# Editing a nanobody against an SCP2 domain-containing protein

The target is an SCP2 domain-containing protein from Nitrospirota.

Target sequence: MHRRRYGSRATMTPPALKAFFQALPRALDRDAAEDLDAVYQFDLSGPQGGQYVVKIQDGACVVEEGRHPDPHVTLAMAGEDCMKVLNGQLSGPSVLMSGRLRITGDIGLAMQLKALFPTLT

Starting nanobody, numbered sequentially: QVQLVESGGGMVQPGGSLRLSCAASGFTYSNSLMSWVRRAPGKGPEWVSTILERKGITDYADSVKGRFTISRDNAKNTLYLQMNSLKPEDTALYYCAKLVLVDGEQRTYWGQGTQVTVSS

Predicted starting complex, target first:
Amino acid sequence: MHRRRYGSRATMTPPALKAFFQALPRALDRDAAEDLDAVYQFDLSGPQGGQYVVKIQDGACVVEEGRHPDPHVTLAMAGEDCMKVLNGQLSGPSVLMSGRLRITGDIGLAMQLKALFPTLT
Amino acid sequence: QVQLVESGGGMVQPGGSLRLSCAASGFTYSNSLMSWVRRAPGKGPEWVSTILERKGITDYADSVKGRFTISRDNAKNTLYLQMNSLKPEDTALYYCAKLVLVDGEQRTYWGQGTQVTVSS
């Protein structure tokens, strides 16, 4: 394998997205997060969806369920598509260019997610 | 009037190289990214590479990593794709795309494409 670790990712069900977001603080690249102060809102629709806030400040990451009143950037997509991105079946840029991912706010912050969480992308 | 014009396609043997260009004109937006997307015969669009124009942050599809390099000449308002070690699987119509946020709304503009054919 190619051992199929992402096999569990390919068969993830609710609350699998919750588990993914809860793991983000441990996956943060502290060098990439240096001097970054950002609030990411994830609005994931459909049956596998949910709302998640990812806050990055002082080289740390905090994740909460729900909606932040004033995020720097909002990423909106179907939860199913988000799962496919996490499983490697779709890329983030491909869902963005096809209109399946909508970004409100700072698009540069959205592009930095790969550098902030390199082991999960 | 906004316009994206691709060039630099052609026929090349496997292992060869090509450089694609995309001349952009009429854009006044600064918060944007540019991408290369390809469409192989009988297939849907496949994202190839993206660059965030202002910061130079890049990303690539796994199938092209290490072989393709996206870059931009801001003075010429031109996007490039350097394609090395070309394979028959890279045969496709290559499109340049630019995504901008206008008043919070996502807008995507496409060129007409340039053909790349990799065959012996």

All structures and binding outcomes here are computed predictions, not measurements.

## Step 1

Problem. Binder Leu33, in CDR1, rests against target Ile107 and Met111. After Leu33Ala, does predicted binding go down?

Solution. Yes, sharply, and no reliable complex emerges. Alanine is probably too short to cover this hydrophobic patch.

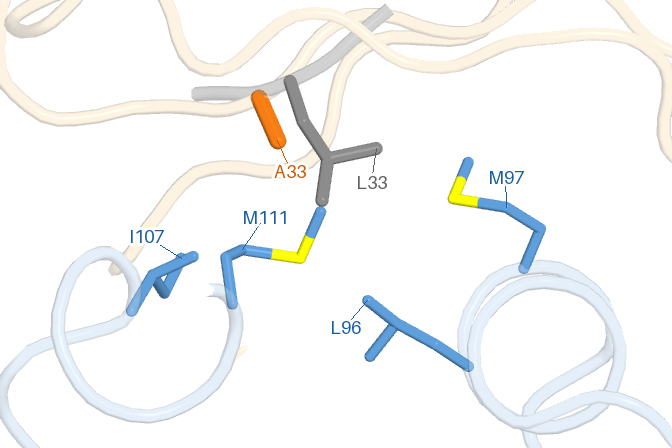
Leu33Ala near target Ile107 and Met111, with the old side chain gray, the new one orange and target residues blue. Each close-up shows one of several predicted models, with close polar atoms joined by dashes; a bond that most other predictions lack is treated as absent in the text.

## Step 2

Problem. Binder Thr50 (CDR2) grazes target Pro93 and Met111; binder Leu101 (CDR3) grazes target Ile103, Gly105 and Ile107. Would Thr50Glu + Leu101Asp make predicted binding worse or better?

Solution. Much worse, with no dependable placement. Burying acids against nonpolar groups is probably costly, though either edit could be responsible.

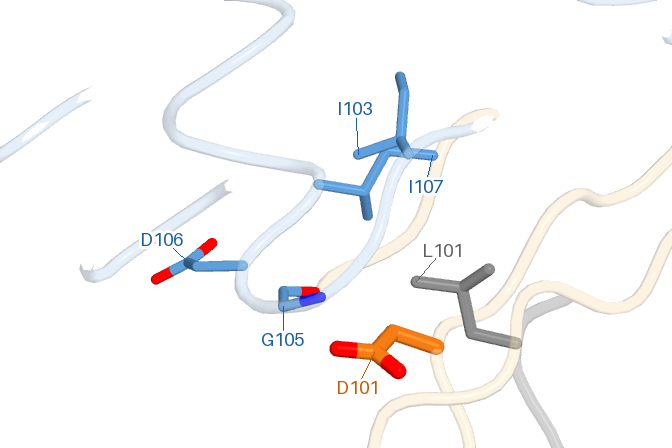
Leu101Asp near target Ile103, Gly105 and Ile107.

## Step 3

Problem. Binder Gln106 (CDR3) lies against target Arg102 and hydrogen-bonds to the target backbone at Leu96, Leu101 and Ile103. Were the binder to carry Gln106Leu, how would it fare?

Solution. Likely far worse than the parent. Its position becomes uncertain, presumably because leucine's side chain cannot form hydrogen bonds.

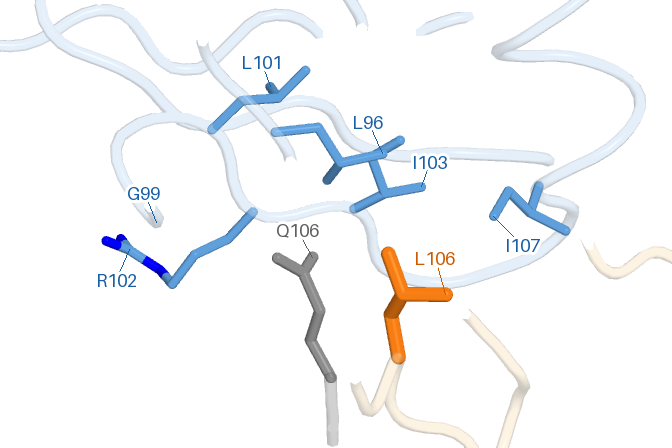
Gln106Leu near target Leu96, Leu101, Arg102 and Ile103.

## Step 4

Problem. Binder Leu101 only brushes target Ile103, Gly105 and Ile107. After Leu101Ile, does predicted binding fall?

Solution. No, it rises greatly, and this becomes the parent. Isoleucine fits against target Ile103, Thr104 and Ile107, although some contacts elsewhere lapse. Branching nearer the backbone may suit this target strand.

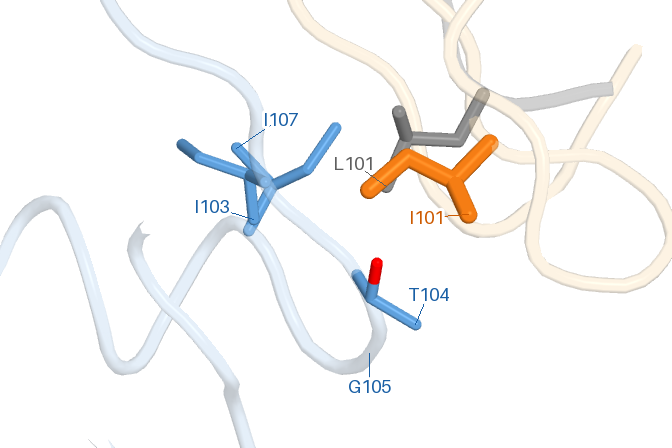
Leu101Ile near target Ile103, Thr104 and Ile107.

## Step 5

Problem. Binder Gln106 now touches target Arg102 and hydrogen-bonds to the target's Ile103 backbone. Hypothetically, would Gln106Phe weaken or strengthen binding?

Solution. It is predicted to weaken it greatly, leaving no convincing complex. An aromatic ring apparently cannot replace the amide's hydrogen bond.

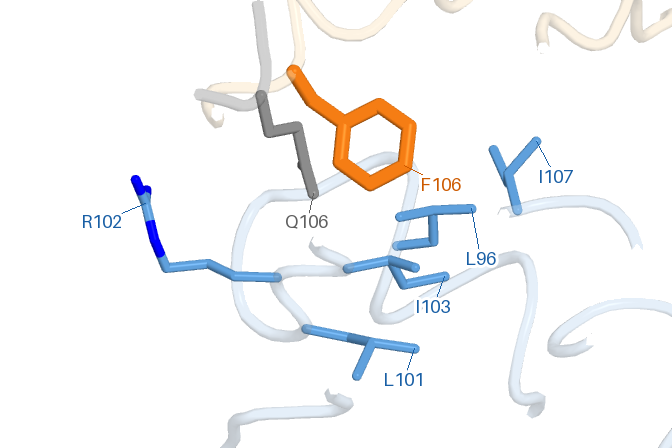
Gln106Phe near target Arg102 and Ile103.

## Step 6

Problem. Binder Leu33 sits against target Ile107. Were the binder to carry Leu33Tyr, how would it compare with the parent?

Solution. Likely far worse. No trustworthy arrangement appears, suggesting that tyrosine is too bulky here.

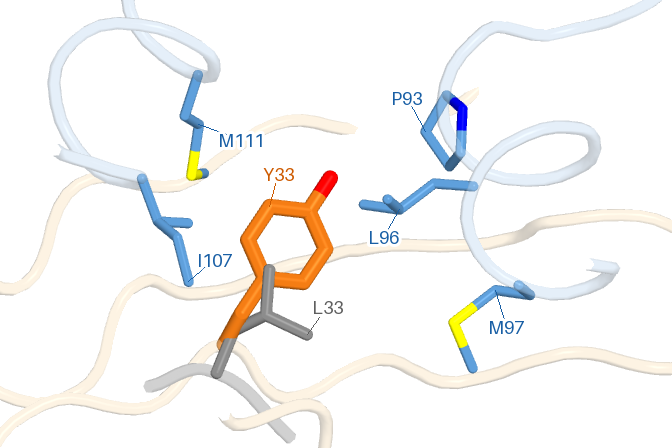
Leu33Tyr near target Met97, Ile107 and Met111.

## Step 7

Problem. Binder Asn31 (CDR1) touches target Ile107 and hydrogen-bonds to the target backbone at Gly105 and Ile107. Binder Gly104 (CDR3) skims target Thr104. After Asn31Gln + Gly104Tyr, does predicted binding drop?

Solution. Yes. Glutamine keeps asparagine's contacts, while tyrosine finds no lasting partner. Contacts elsewhere are both gained and lost, leaving the cause unclear.

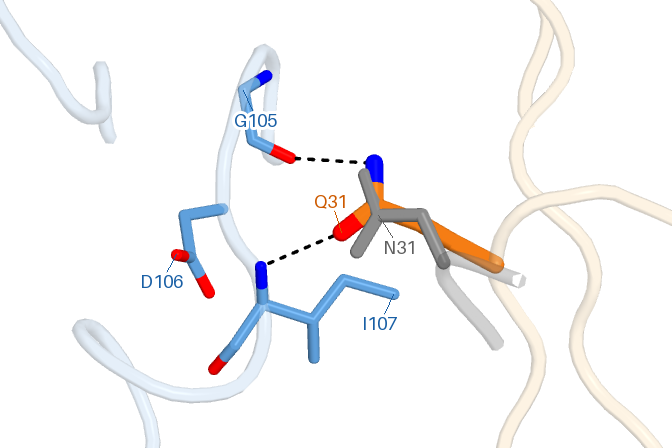
Asn31Gln near target Gly105 and Ile107.

## Step 8

Problem. Binder Lys55 (CDR2) hardly reaches target Gln112. Would Lys55Tyr make predicted binding worse or better?

Solution. Better, and the edit is kept. Tyrosine hydrogen-bonds to target Asp106 and covers target Gly108. Glycine's lack of a side chain probably lets the ring approach the helix.

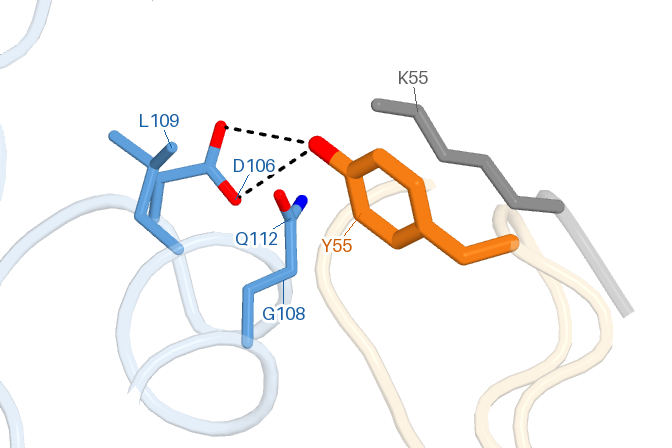
Lys55Tyr near target Asp106, Gly108 and Gln112.

## Step 9

Problem. Binder Leu33 meets target Ile107 and Met111. Were it changed by Leu33Val, how would the binder fare?

Solution. Likely worse than the parent. Valine retains target Ile107 but loses Met111, suggesting that reach matters as well as hydrophobicity.

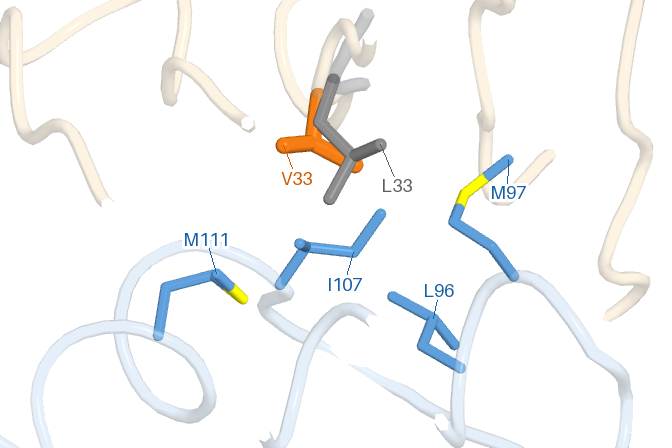
Leu33Val near target Ile107 and Met111.

## Step 10

Problem. Binder Arg54 (CDR2) has no stable target partner, and binder Thr108 (CDR3) grazes target Met97. After Arg54Tyr + Thr108Trp, does predicted binding decline?

Solution. Yes, steeply. Tyrosine stays unengaged, while tryptophan presses against target Leu96 and Met97. These contacts do not explain the loss, and neither edit is tested alone.

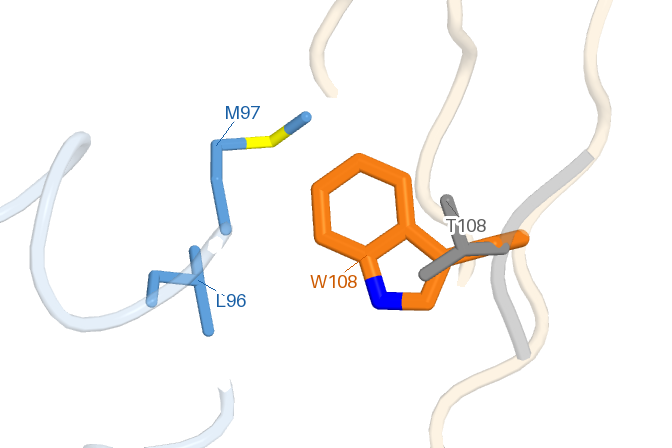
Thr108Trp near target Leu96 and Met97.

## Step 11

Problem. Binder Leu52 (CDR2) contacts target Ile107 and Met111; binder Leu99 (CDR3) contacts target Leu96. Would Leu52Glu + Leu99Val worsen or improve predicted binding?

Solution. Improve it, so both edits carry forward. Glutamate adds target Gly108, valine switches to target Met97, and binder Arg54 gains a salt bridge with target Asp106. The loops may settle more favorably, but neither edit can take sole credit.

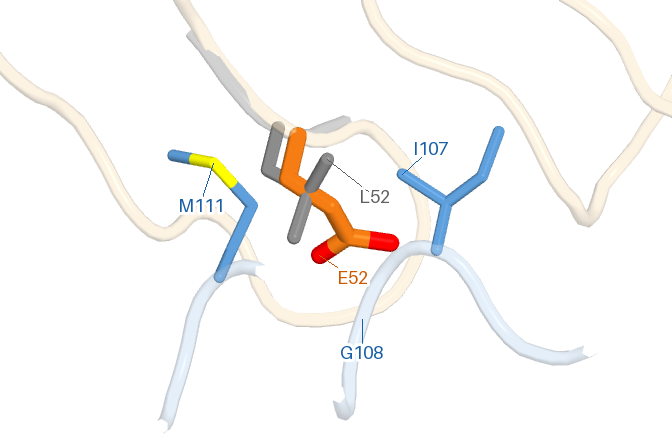
Leu52Glu near target Ile107, Gly108 and Met111.

## Step 12

Problem. Binder Asn31 hydrogen-bonds to the target backbone at Gly105 and Ile107; its neighbor Ser32 brushes target Ile107. Were the binder to carry Asn31Leu + Ser32Met, how would it fare?

Solution. Likely far worse than the parent. Leucine only skims those residues, and methionine makes no consistent contact. Lost hydrogen bonds are a plausible cause, though methionine may contribute.

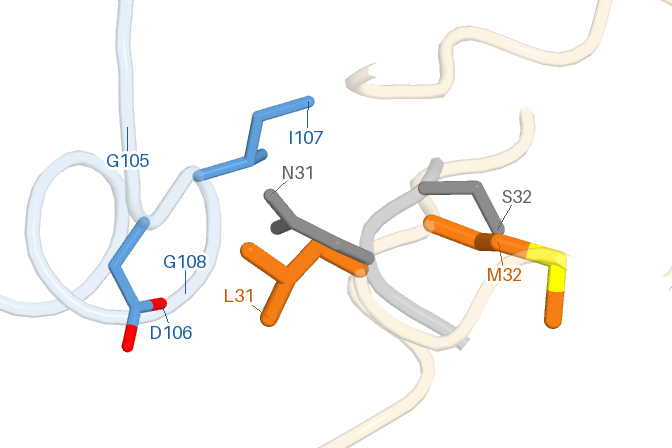
Asn31Leu + Ser32Met near target Gly105 and Ile107.

## Step 13

Problem. Binder Leu33 now nestles against target Leu96 and Ile107. After Leu33Phe, does predicted binding go down?

Solution. Yes, greatly, although phenylalanine keeps both contacts and adds target Met97. With alanine, valine and tyrosine also losing, the site seems to prefer leucine's size and shape.

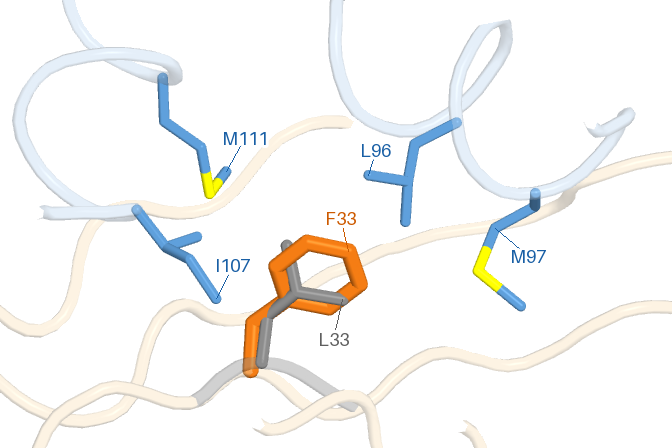
Leu33Phe near target Leu96, Met97 and Ile107.

## Step 14

Problem. Binder Gln106 still engages target Arg102 and the target's Ile103 backbone. Would Gln106Val make modelled binding worse or better?

Solution. Far worse. Valine touches target Leu96 instead. Like leucine and phenylalanine, it lacks the amide that probably anchors CDR3 to the strand.

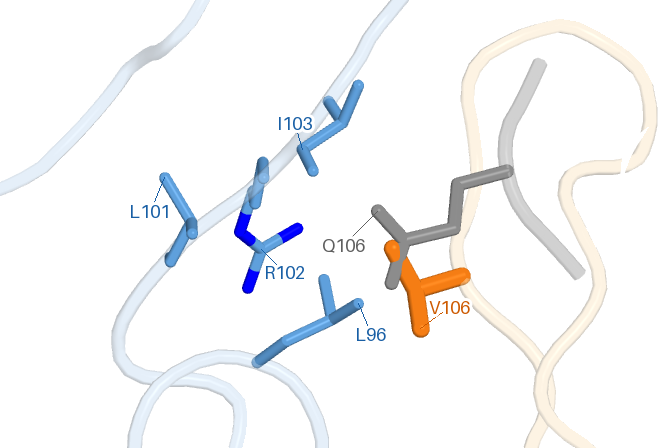
Gln106Val near target Leu96, Arg102 and Ile103.

## Step 15

Problem. Binder Ile57 (CDR2) leans on target Met111 and Gln112; binder Thr108 grazes target Met97. With Ile57Leu + Thr108Ser, how would the binder fare?

Solution. Likely worse than the parent. Leucine keeps both partners, while serine has no steady one. Both edits remove branching near the backbone, which might loosen the fit.

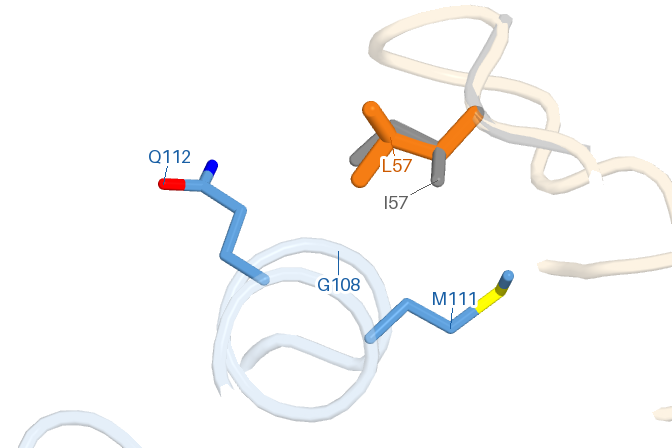
Ile57Leu near target Met111 and Gln112.

## Step 16

Problem. Binder Glu52 lies along target Ile107, Gly108 and Met111; binder Val99 meets target Met97. After Glu52Ser + Val99Phe, does predicted binding fall?

Solution. Yes. Serine scarcely reaches target Gly108 and Met111, and phenylalanine shifts to target Leu96. Lost reach, crowding by the ring, or both could be responsible.

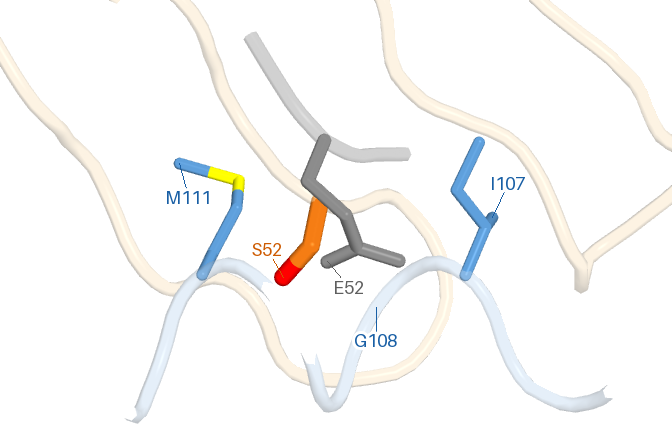
Glu52Ser near target Ile107, Gly108 and Met111.

## Step 17

Problem. Binder Glu52 spans target Ile107, Gly108 and Met111; binder Tyr55 also covers that glycine. Would Glu52Leu + Tyr55Lys hurt or help predicted binding?

Solution. Hurt it. Leucine keeps glutamate's partners, lysine merely brushes target Gln112, and binder Arg54 loses its salt bridge. Step 8 suggests that removing tyrosine contributes.

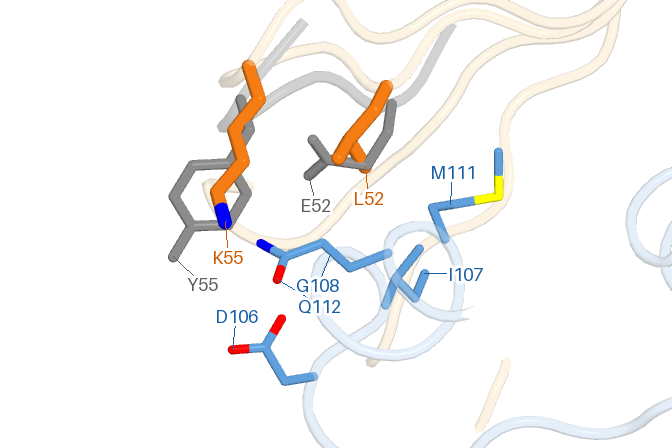
Glu52Leu + Tyr55Lys near target Asp106, Gly108, Met111 and Gln112.

## Step 18

Problem. Binder Thr50 contacts target Pro93 and Met111; binder Val99 contacts target Met97. Were the binder to carry Thr50Met + Val99Ile, how would it fare?

Solution. Likely on par with the parent, which is retained. Methionine adds target Met97 and isoleucine adds target Leu96, while binder Trp47 loses target Ser91. The extra bulk seems tolerated without benefit.

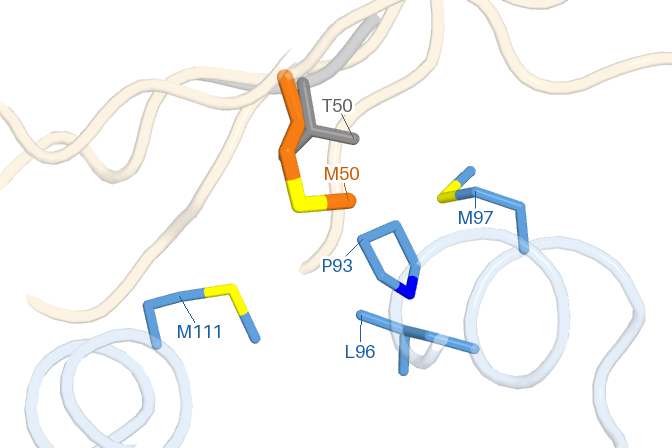
Thr50Met near target Pro93, Met97 and Met111.

## What the predictions favor

The best design comes from step 11 and carries Leu52Glu + Lys55Tyr + Leu99Val + Leu101Ile. It is predicted to bind far better than the start.

Final sequence: QVQLVESGGGMVQPGGSLRLSCAASGFTYSNSLMSWVRRAPGKGPEWVSTIEERYGITDYADSVKGRFTISRDNAKNTLYLQMNSLKPEDTALYYCAKVVIVDGEQRTYWGQGTQVTVSS

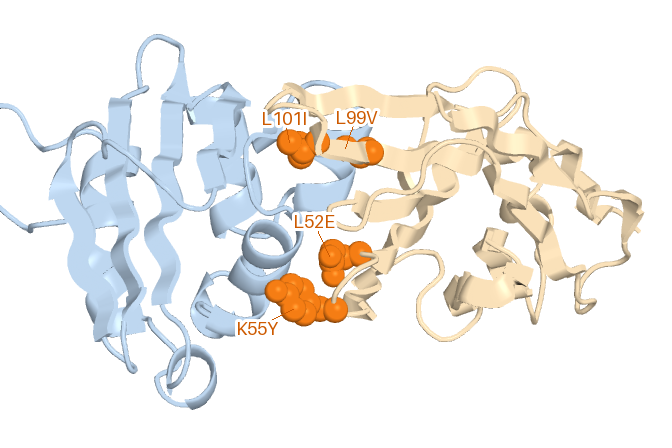
The final complex, with the target pale blue, the binder pale orange and side chains differing from the start as orange spheres.

The predictions favor medium-sized aliphatic side chains against the target's hydrophobic Leu96, Met97 and Ile107: leucine at binder position 33, isoleucine at 101 and, less certainly, valine or isoleucine at 99. They also favor hydrogen bonds to the target backbone from the amides of binder Gln106 and probably Asn31.

Around the target helix bearing Gly108 and Met111, the preferred binder has Tyr55, Ile57 and Glu52, the last supported only by paired edits. Binder Arg54 and Asp59 form salt bridges with target Asp106 and Lys114 respectively, while framework Trp47 covers target Pro93.

The predictions argue against shrinking binder Leu33 or making it aromatic, and against hydrophobic replacements for the anchoring amides. They also disfavor acids placed together at binder positions 50 and 101, and aromatic rings together at 54 and 108.